# Shaping a minibinder around a target phenylalanine

A phenylalanine on one helix of a Kurthia polysaccharide biosynthesis protein marks the center of this binding site. A 74-residue minibinder covers it, mainly with its third helix. Structures and outcomes alike are computed rather than measured, reflecting how a model judges each variant's interface.

Target sequence: MPVKLVNTIRTKKGFGEAVAQRFATPKSVASAQGFIRMEVLINEKNHDYDEVKICTNWDTKSDFNAWFTSEEAVNTHKRVAKEEDSPMLGNDVSIYEVKYEHYPAVPAK

Starting binder: SDVAVRRLTRSEYEELGDRAPDVAREEAGDPSAPVVIIDLSGLTDENEERLLAANQAATEAAFSPVVVVIVVPD

This is the structural model for those sequences.
């Protein structure tokens, strides 16, 4: 069953673009077995925070689990930085079964 | 820039129990640091909550100046 992982990150106001930029290059996930696509979404409309969603689609939940626990993925979870303040206010991770997908109809032209 | 990371097998983590955060802080040389635990042991399709919690912890570690404990299968 195909799945979608949605990691919704809330950031301090003004930091959404910087947080989103850290995912601009998909790195090891792009080569993972069963990976379909990644989308990085931003919504800056709320006055108190920015919102970034990291969305990945997979052929199966097991494929995501295998990638997430792989040495390559573990190495990307590691962070090498001197940080005083985090731009992150919080996050929530959800997983959805993809019940239906639709694509553009065959164009008349 | 350095972020302290301690890798433990599941057996090692269980043996340390409540002591695991303090051991990690001591090894990092930062006794007051917050500790984030990324538990990658025992992940299955049937324990989805563990998978989501681990992913959420990994996100927190990526953006915070924390000491990280990664728990791997034996």
């Amino acid at each position: 069953m195909p799945v979608k992982l949605v990691n919704t990150i809330r950031t301090k106001k003004g930091f959404g673009e910087a947080v989103a930029q850290r995912f601009a290059t998909p790195k090891s996930v792009a080569s993972a077995q069963g990976f379909i696509r990644m989308e990085v979404l931003i919504n800056e409309k709320n006055h108190d925070y920015d919102e970034v969603k990291i969305c990945t689609n997979w052929d199966t939940k097991s494929d995501f689990n295998a990638w997430f626990t792989s040495e390559e993925a573990v190495n990307t979870h590691k962070r090498v930085a001197k940080e005083e303040d985090s731009p992150m206010l919080g996050n929530d991770v959800s997983i959805y079964e993809v019940k239906y997908e639709h694509y553009p109809a065959v164009p008349a032209k | 820039s350095d972020v302290a990371v301690r890798r433990l097998t599941r057996s090692e983590y269980e043996e340390l129990g409540d002591r695991a955060p303090d051991v990690a802080r001591e090894e990092a040389g930062d006794p007051s640091a917050p500790v984030v635990i990324i538990d990658l042991s025992g992940l299955t399709d049937e324990n989805e909550e563990r998978l989501l919690a681990a992913n959420q912890a990994a996100t927190e570690a990526a953006f915070s100046p924390v000491v990280v404990v990664i728990v791997v299968p034996d």

Each variant is made from the best design so far and compared with it. All changes are to the binder, and target residues are identified as such.

## Arg7Tyr and Asp45Val

What do Arg7Tyr and Asp45Val do to the strength of the complex?

Prediction: They weaken it. On the first strand, Tyr7 trades a salt bridge with target Glu71 for a hydrogen bond to the backbone of target Phe68. In a loop, Val45 loses hydrogen bonds to target Lys61 and Ser62. Either change could be responsible, and the starting design stays.

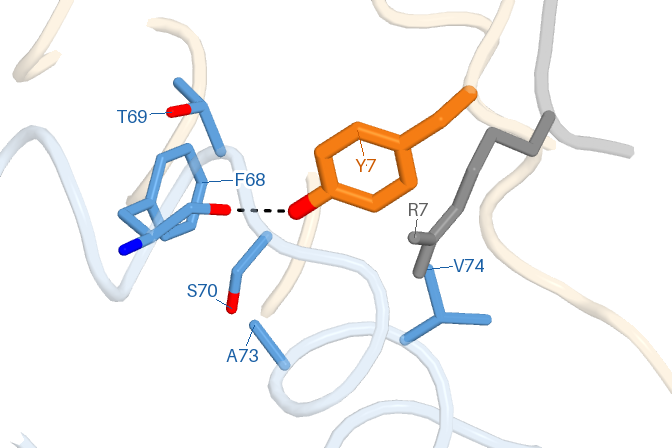
Arg7Tyr near target Phe68, Thr69 and Val74, with the old binder laid onto the new pose, the old side chain gray, the new one orange and target residues blue. Throughout, dashed lines are the polar contacts of just the one model drawn; some don't hold up in repeat predictions, and the text doesn't count them.

## Asn55Met

True or false: the Asn55Met variant and the best design so far bind about equally?

Prediction: False; the variant binds better. On the third helix, Asn55 lies against target Phe68 and Val93. Methionine keeps both and also reaches target Leu5 and Phe64. A longer, nonpolar side chain probably suits this greasy pocket better than an amide. Met55 is carried forward.

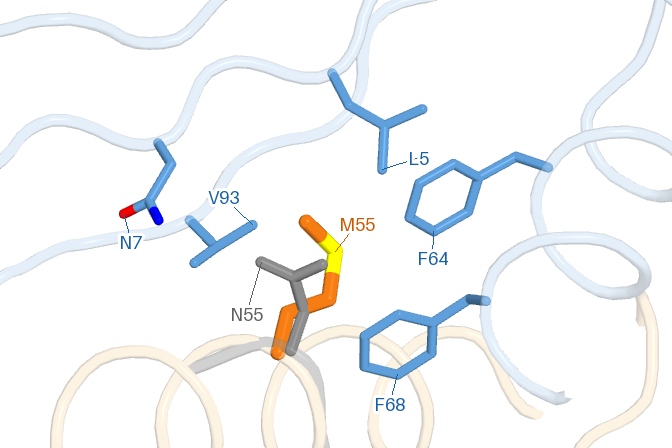
Asn55Met among target Leu5, Phe64, Phe68 and Val93.

## Arg7Tyr, Thr59Asn, Phe63Glu and Val67Leu

Are Arg7Tyr, Thr59Asn, Phe63Glu and Val67Leu together positive, negative or null for affinity?

Prediction: Strongly negative, most likely. The variant cannot be placed reliably, so its contacts are unknown. Phe63 normally nestles among target Val19, Arg22, Phe23, Pro87 and Met88, where a carboxylate would plausibly replace the ring poorly. No single change is isolated, and all are dropped.

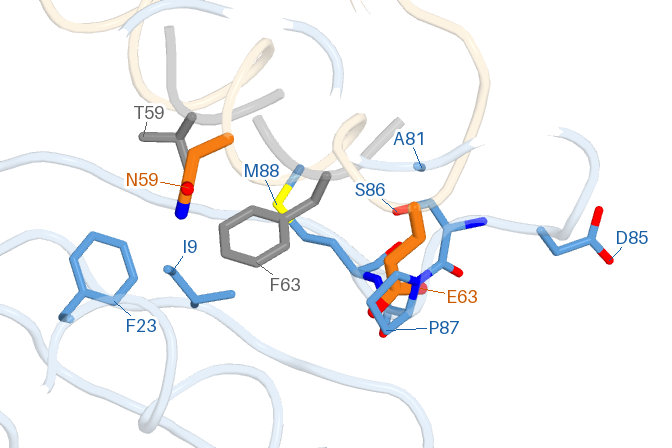
Phe63Glu and Thr59Asn, laid onto the earlier design's pose, near target Ile9, Phe23, Pro87 and Met88.

## Ala54Leu and Ser64Gly

Which way, if any, does binding move with Ala54Leu and Ser64Gly?

Prediction: Downward. Leu54 meets target Phe68 as alanine does, and loop position 64 still only grazes target Arg79 and Ser86. Binder Leu52 and Met55 lose target Val93 and Leu5, respectively, but the contacts offer no clear cause. Neither change stays.

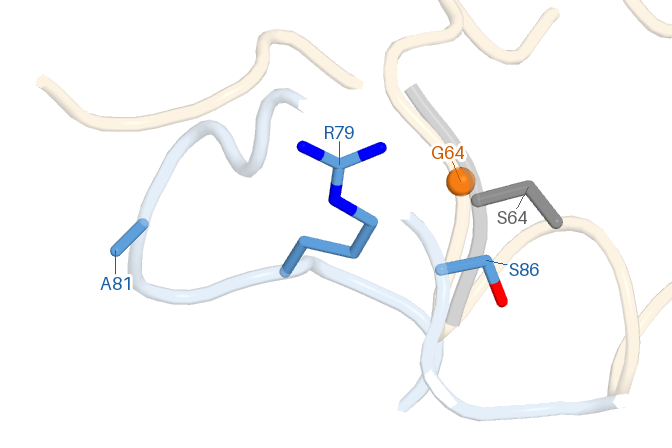
Ser64Gly near target Arg79, Ala81 and Ser86.

## Arg7Pro

Does Arg7Pro damage the interface?

Prediction: No, binding likely holds. Proline gives up a salt bridge with target Glu71 and a hydrogen bond to target Asn75, resting against target Lys78 instead. Those polar links appear dispensable, but with nothing gained, Arg7 remains.

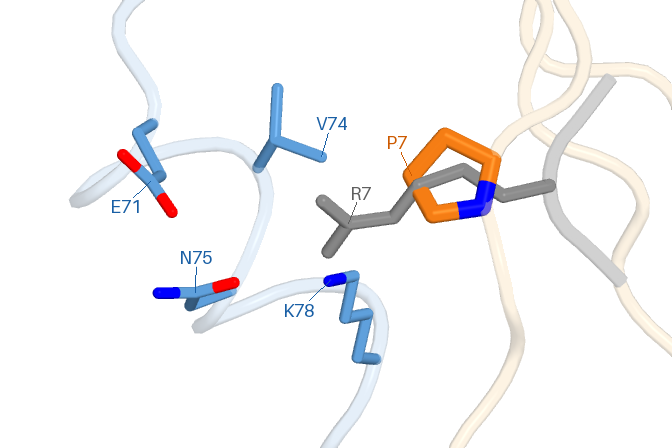
Arg7Pro near target Glu71, Asn75 and Lys78.

## Val66Thr and Ile70Tyr

What is the call on Val66Thr and Ile70Tyr: keep, cut or indifferent?

Prediction: Indifferent; binding is flat. On the third strand, Tyr70 preserves contact with target Val74 and His77 and adds a hydrogen bond to that histidine. Thr66 loses a glancing touch on target Arg79. The extra bond brings no net benefit, and neither change is adopted.

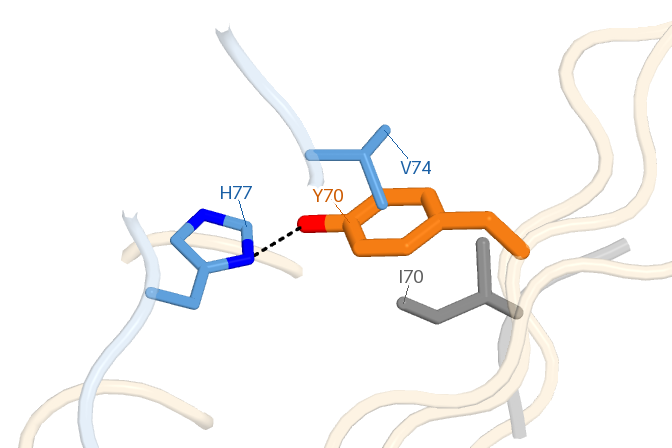
Ile70Tyr beside target Val74 and His77.

## Asp2Asn and Ala62Met

How do Asp2Asn and Ala62Met affect the strength of the complex?

Prediction: They strengthen it. Ala62 offers only a backbone hydrogen bond to target Arg22, whereas methionine lies across target Arg22, Phe23 and His77. Position 2, previously free, pairs backbones with target Arg79. Methionine's flexible chain probably fits well against the rings, though either change may contribute. Both are kept.

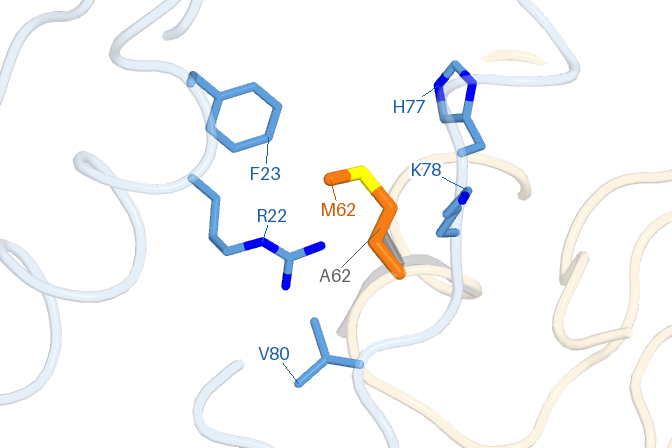
Ala62Met near target Arg22, Phe23 and His77.

## Ala54Ile, Met62Leu, Phe63Tyr and Val67Asp

True or false: Ala54Ile, Met62Leu, Phe63Tyr and Val67Asp leave binding about the same?

Prediction: False; the variant binds far worse. Leu62 retains target His77 but loses target Arg22 and Phe23. Ile54 and Tyr63 keep their predecessors' partners, and Asp67 has none. Lost packing or a hydroxyl in a largely nonpolar pocket might explain the drop. The set is discarded.

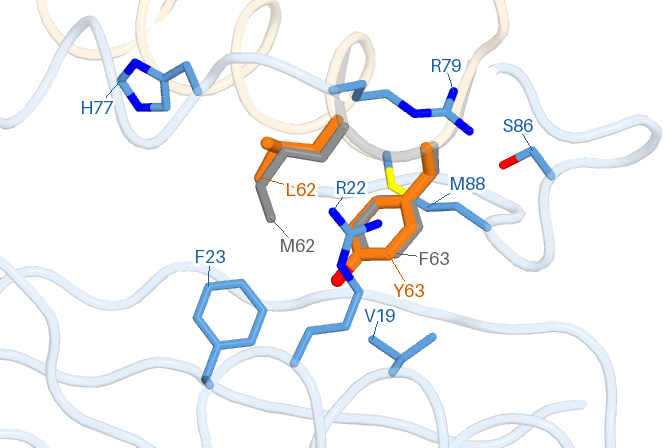
Phe63Tyr and Met62Leu near target Val19, Arg22, Phe23 and His77.

## Ala4Gln, Arg7Gly, Gln56Thr and Thr59Tyr

How do Ala4Gln, Arg7Gly, Gln56Thr and Thr59Tyr rate for affinity: positive, negative or null?

Prediction: Very negative, most likely. Tyr59 loses threonine's hydrogen bond to target Asn7, while Thr56 and Gly7 lose bonds to the backbones of target Asn91 and Thr69, respectively. Position 4 shifts from target Arg79 to Ala81. The losses may add up, and none of these changes stays.

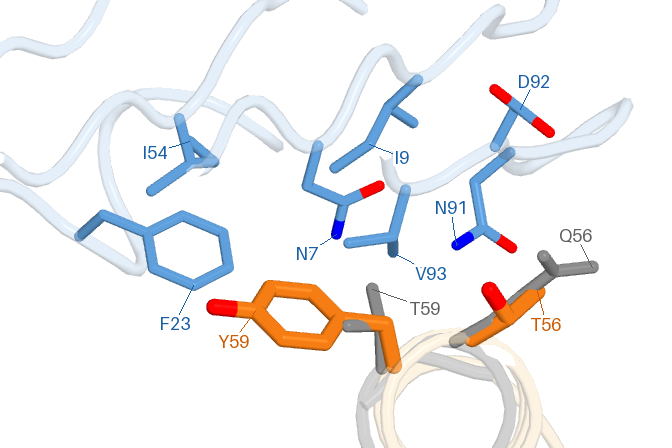
Thr59Tyr and Gln56Thr near target Asn7, Phe23 and Asn91.

## Glu48Asp and Leu52Ile

In which direction, if any, do Glu48Asp and Leu52Ile shift binding?

Prediction: Upward. The shorter Asp48 keeps the salt bridge with target Lys61 and touches target Ile95. Ile52 meets both target Val93 and Ile95, where leucine reaches only the latter. Binder Met55 also regains target Leu5, suggesting that the helix sits more snugly on the target's strands. Both changes go forward.

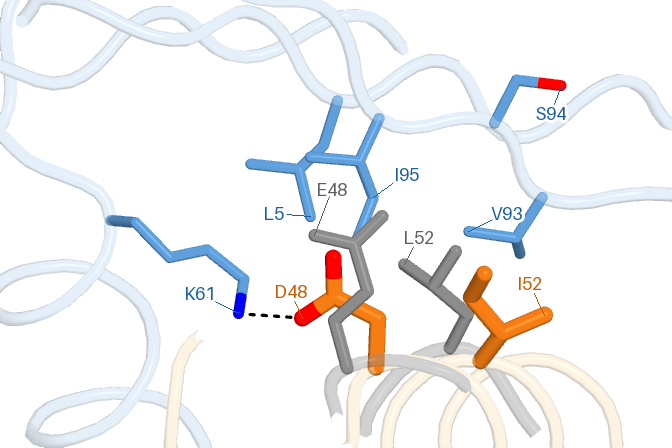
Leu52Ile and Glu48Asp near target Lys61, Val93 and Ile95.

## Val3Glu, Arg50Ala, Pro65Gly and Val66Leu

Do Val3Glu, Arg50Ala, Pro65Gly and Val66Leu harm the interface?

Prediction: No, they likely benefit binding. Glu3 forms a salt bridge with target Lys78, where valine has no partner. Gly65 gains a backbone hydrogen bond to target Arg79, perhaps because removing proline frees the loop. Leu66 keeps its position's backbone bond to that arginine, and position 50 stays off the interface. All four are kept, with the credit unresolved.

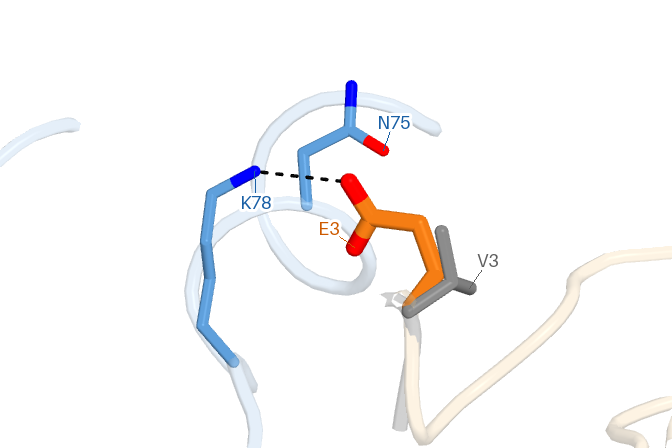
Val3Glu near target Asn75 and Lys78.

## Ile52Leu, Phe63Trp, Gly65Ala and Val72Ile

Keep, cut or indifferent: where do Ile52Leu, Phe63Trp, Gly65Ala and Val72Ile fall?

Prediction: Cut; binding worsens sharply. Leu52 trades target Ile95 for Ser94, Ile72 leaves target Thr69, and Ala65 still bonds to target Arg79. Trp63 stays in the phenylalanine's pocket and adds target Phe23. The larger ring may fit awkwardly despite touching more, though its effect is not isolated.

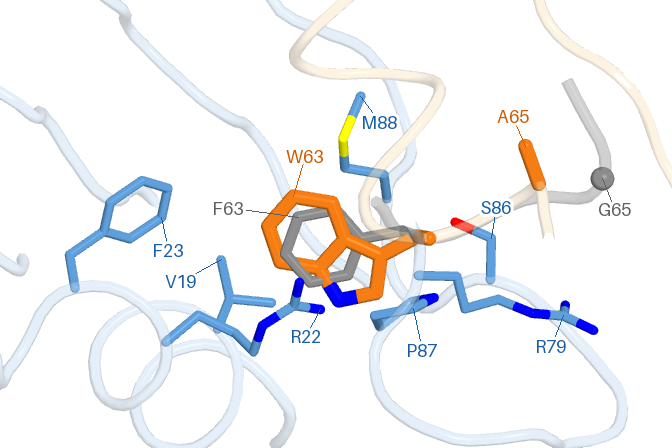
Phe63Trp and Gly65Ala near target Arg22, Phe23, Arg79 and Met88.

## Glu15Ala and Glu46Asp

What happens to the strength of the complex with Glu15Ala and Glu46Asp?

Prediction: Nothing notable. Neither position 15, on the first helix, nor loop position 46 has a lasting target contact before or after. Binder Glu3 loses its salt bridge with target Lys78, which suggests that link is not essential. The changes are left behind.

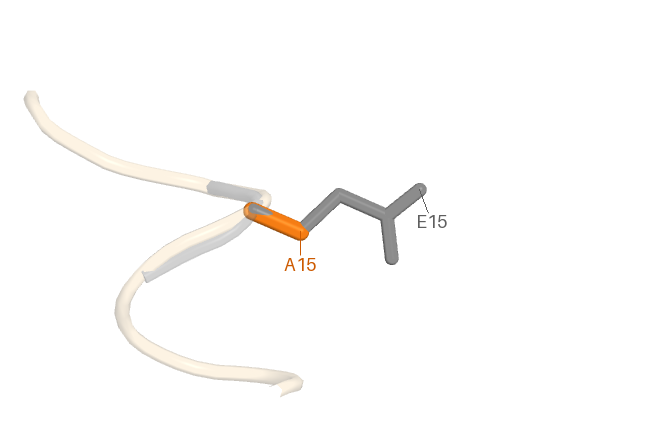
Glu15Ala, with no target residue close enough to draw.

## Arg7Tyr and Asp48Glu

True or false: the variant with Arg7Tyr and Asp48Glu binds about as well as the best design so far?

Prediction: True. Tyr7 hydrogen-bonds to the backbone of target Phe68 instead of Thr69 and stays on target Val74. Glu48 keeps target Ile95 but loses the salt bridge with target Lys61. Neither is adopted. Tolerance of Tyr7 here hints that Asp45Val causes the first variant's decline, although the surrounding design differs.

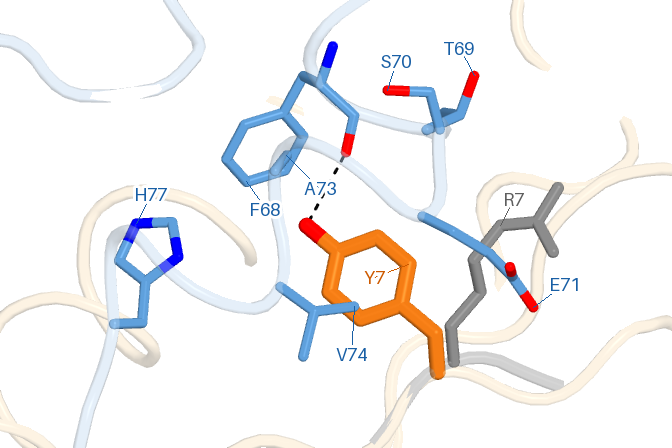
Arg7Tyr near target Phe68, Thr69, Glu71 and Val74.

## Ile52Ala and Ile70Thr

Are Ile52Ala and Ile70Thr positive, negative or null for affinity?

Prediction: Heavily negative, most likely. Ala52 touches target Val93 but no longer reaches target Ile95, and Thr70 moves from target Phe68 to Val74. Both changes shrink hydrophobic side chains, probably leaving nonpolar target surface less well covered. The isoleucines stay.

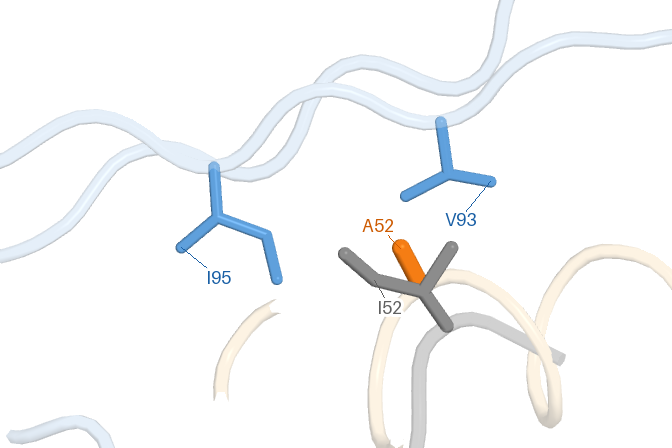
Ile52Ala beside target Val93 and Ile95.

## Leu40Phe and Asp48Leu

Does binding rise, fall or stay level with Leu40Phe and Asp48Leu?

Prediction: It falls steeply. In its loop, Phe40 keeps target Thr69 but loses target Phe68. Leu48 cannot form a salt bridge with target Lys61, and while it still touches target Ile95, binder Ile52 no longer does. Since the Glu48 variant tolerates losing that bridge, disturbed packing seems the likelier cause. Both changes are dropped.

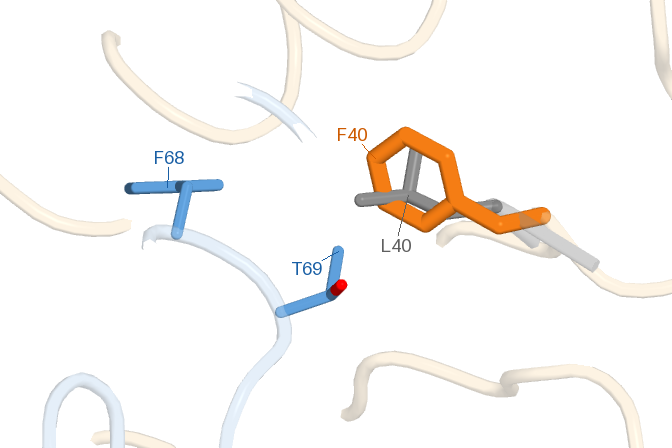
Leu40Phe beside target Phe68 and Thr69.

## Val5Ala, Leu51Val, Thr59Ile and Val72Ile

Is the interface damaged by Val5Ala, Leu51Val, Thr59Ile and Val72Ile?

Prediction: Yes, binding likely suffers greatly. Ala5 loses target Val74 and His77, and Ile59 lacks the hydroxyl that bonds to target Asn7. Val51 keeps target Phe64 and Phe68, while Ile72 adds target Ser70 and Glu71. Positions 5 and 59 are plausible culprits, and the set is rejected.

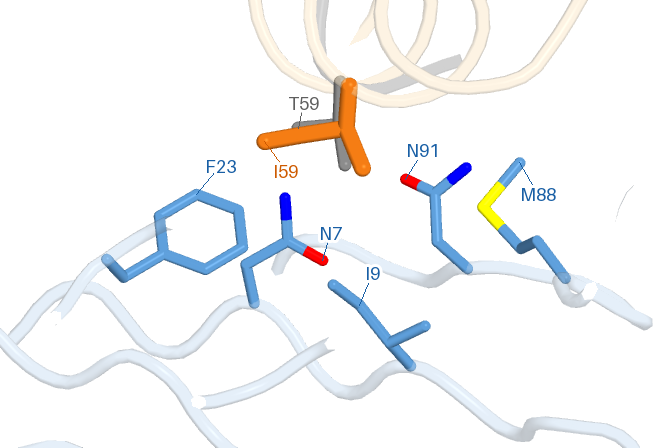
Thr59Ile near target Asn7, Ile9, Phe23 and Asn91.

## Ile52Ser and Glu60Asp

What is the verdict on Ile52Ser and Glu60Asp: keep, cut or indifferent?

Prediction: Cut; binding is much worse. Small, polar Ser52 only skims target Val93 and Ile95, and the shorter Asp60 nearly loses target Met88. Both withdraw packing from hydrophobic target residues, which probably explains the decline.

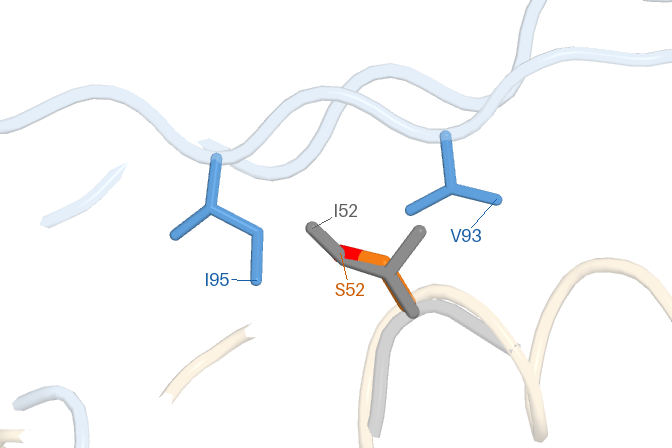
Ile52Ser beside target Val93 and Ile95.

## Gln56Lys and Gly65Asp

What do Gln56Lys and Gly65Asp do to the strength of the complex?

Prediction: Little of note. Lys56 still lies along target Asn91 and Val93 but loses the hydrogen bond to the latter's backbone. Asp65 gives up the backbone bond to target Arg79. Neither bond appears essential, and the best design so far stands.

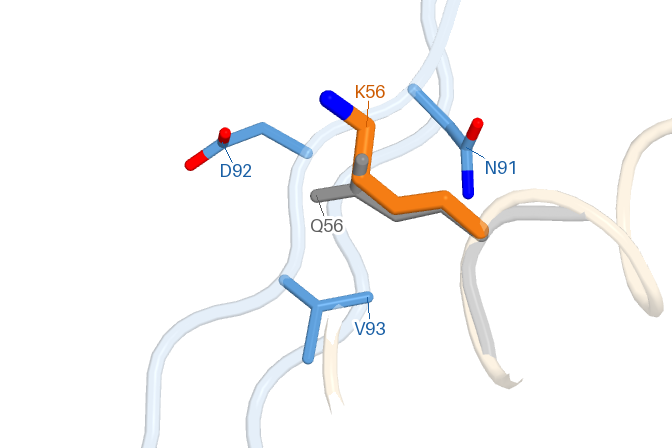
Gln56Lys near target Asn91, Asp92 and Val93.

## The resulting design

The best design overall carries Asp2Asn, Val3Glu, Glu48Asp, Arg50Ala, Leu52Ile, Asn55Met, Ala62Met, Pro65Gly and Val66Leu. It is predicted to bind far better than the start, with a confidently modelled interface.

Final binder: SNEAVRRLTRSEYEELGDRAPDVAREEAGDPSAPVVIIDLSGLTDENDEALIAAMQAATEAMFSGLVVVIVVPD

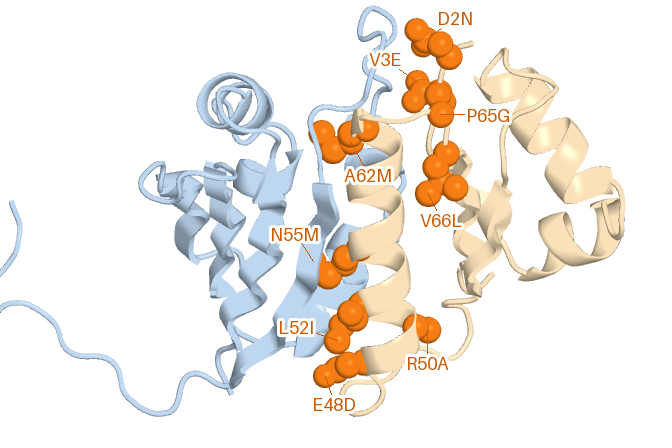
The whole final complex, with the target pale blue, the binder pale orange and side chains that differ from the start as orange spheres.

## What does this target want from a binder?

The predictions favor a third helix with a well-fitted hydrophobic face. Met55, the only gain traced to a single change, reaches target Leu5, Phe64, Phe68 and Val93. The other preferences are inferred from grouped changes: isoleucine at 52 for target Val93 and Ile95, methionine at 62 for target Phe23 and His77, and phenylalanine at 63 for target Val19, Pro87 and Met88. Binder Leu40, Leu51, Ala54 and Ile70 complete the nonpolar cover over target Phe68.

Around this core, the predictions favor threonine at 59 facing target Asn7, acidic residues at 45 and 48 near target Lys61, and a loop whose backbone meets target Arg79. Binder position 7 tolerates varied side chains, and 56 accepts lysine.

They argue against small or polar residues at 52, extra bulk at 54, and replacing Thr59 or Phe63, since every variant with such a change is predicted to bind worse.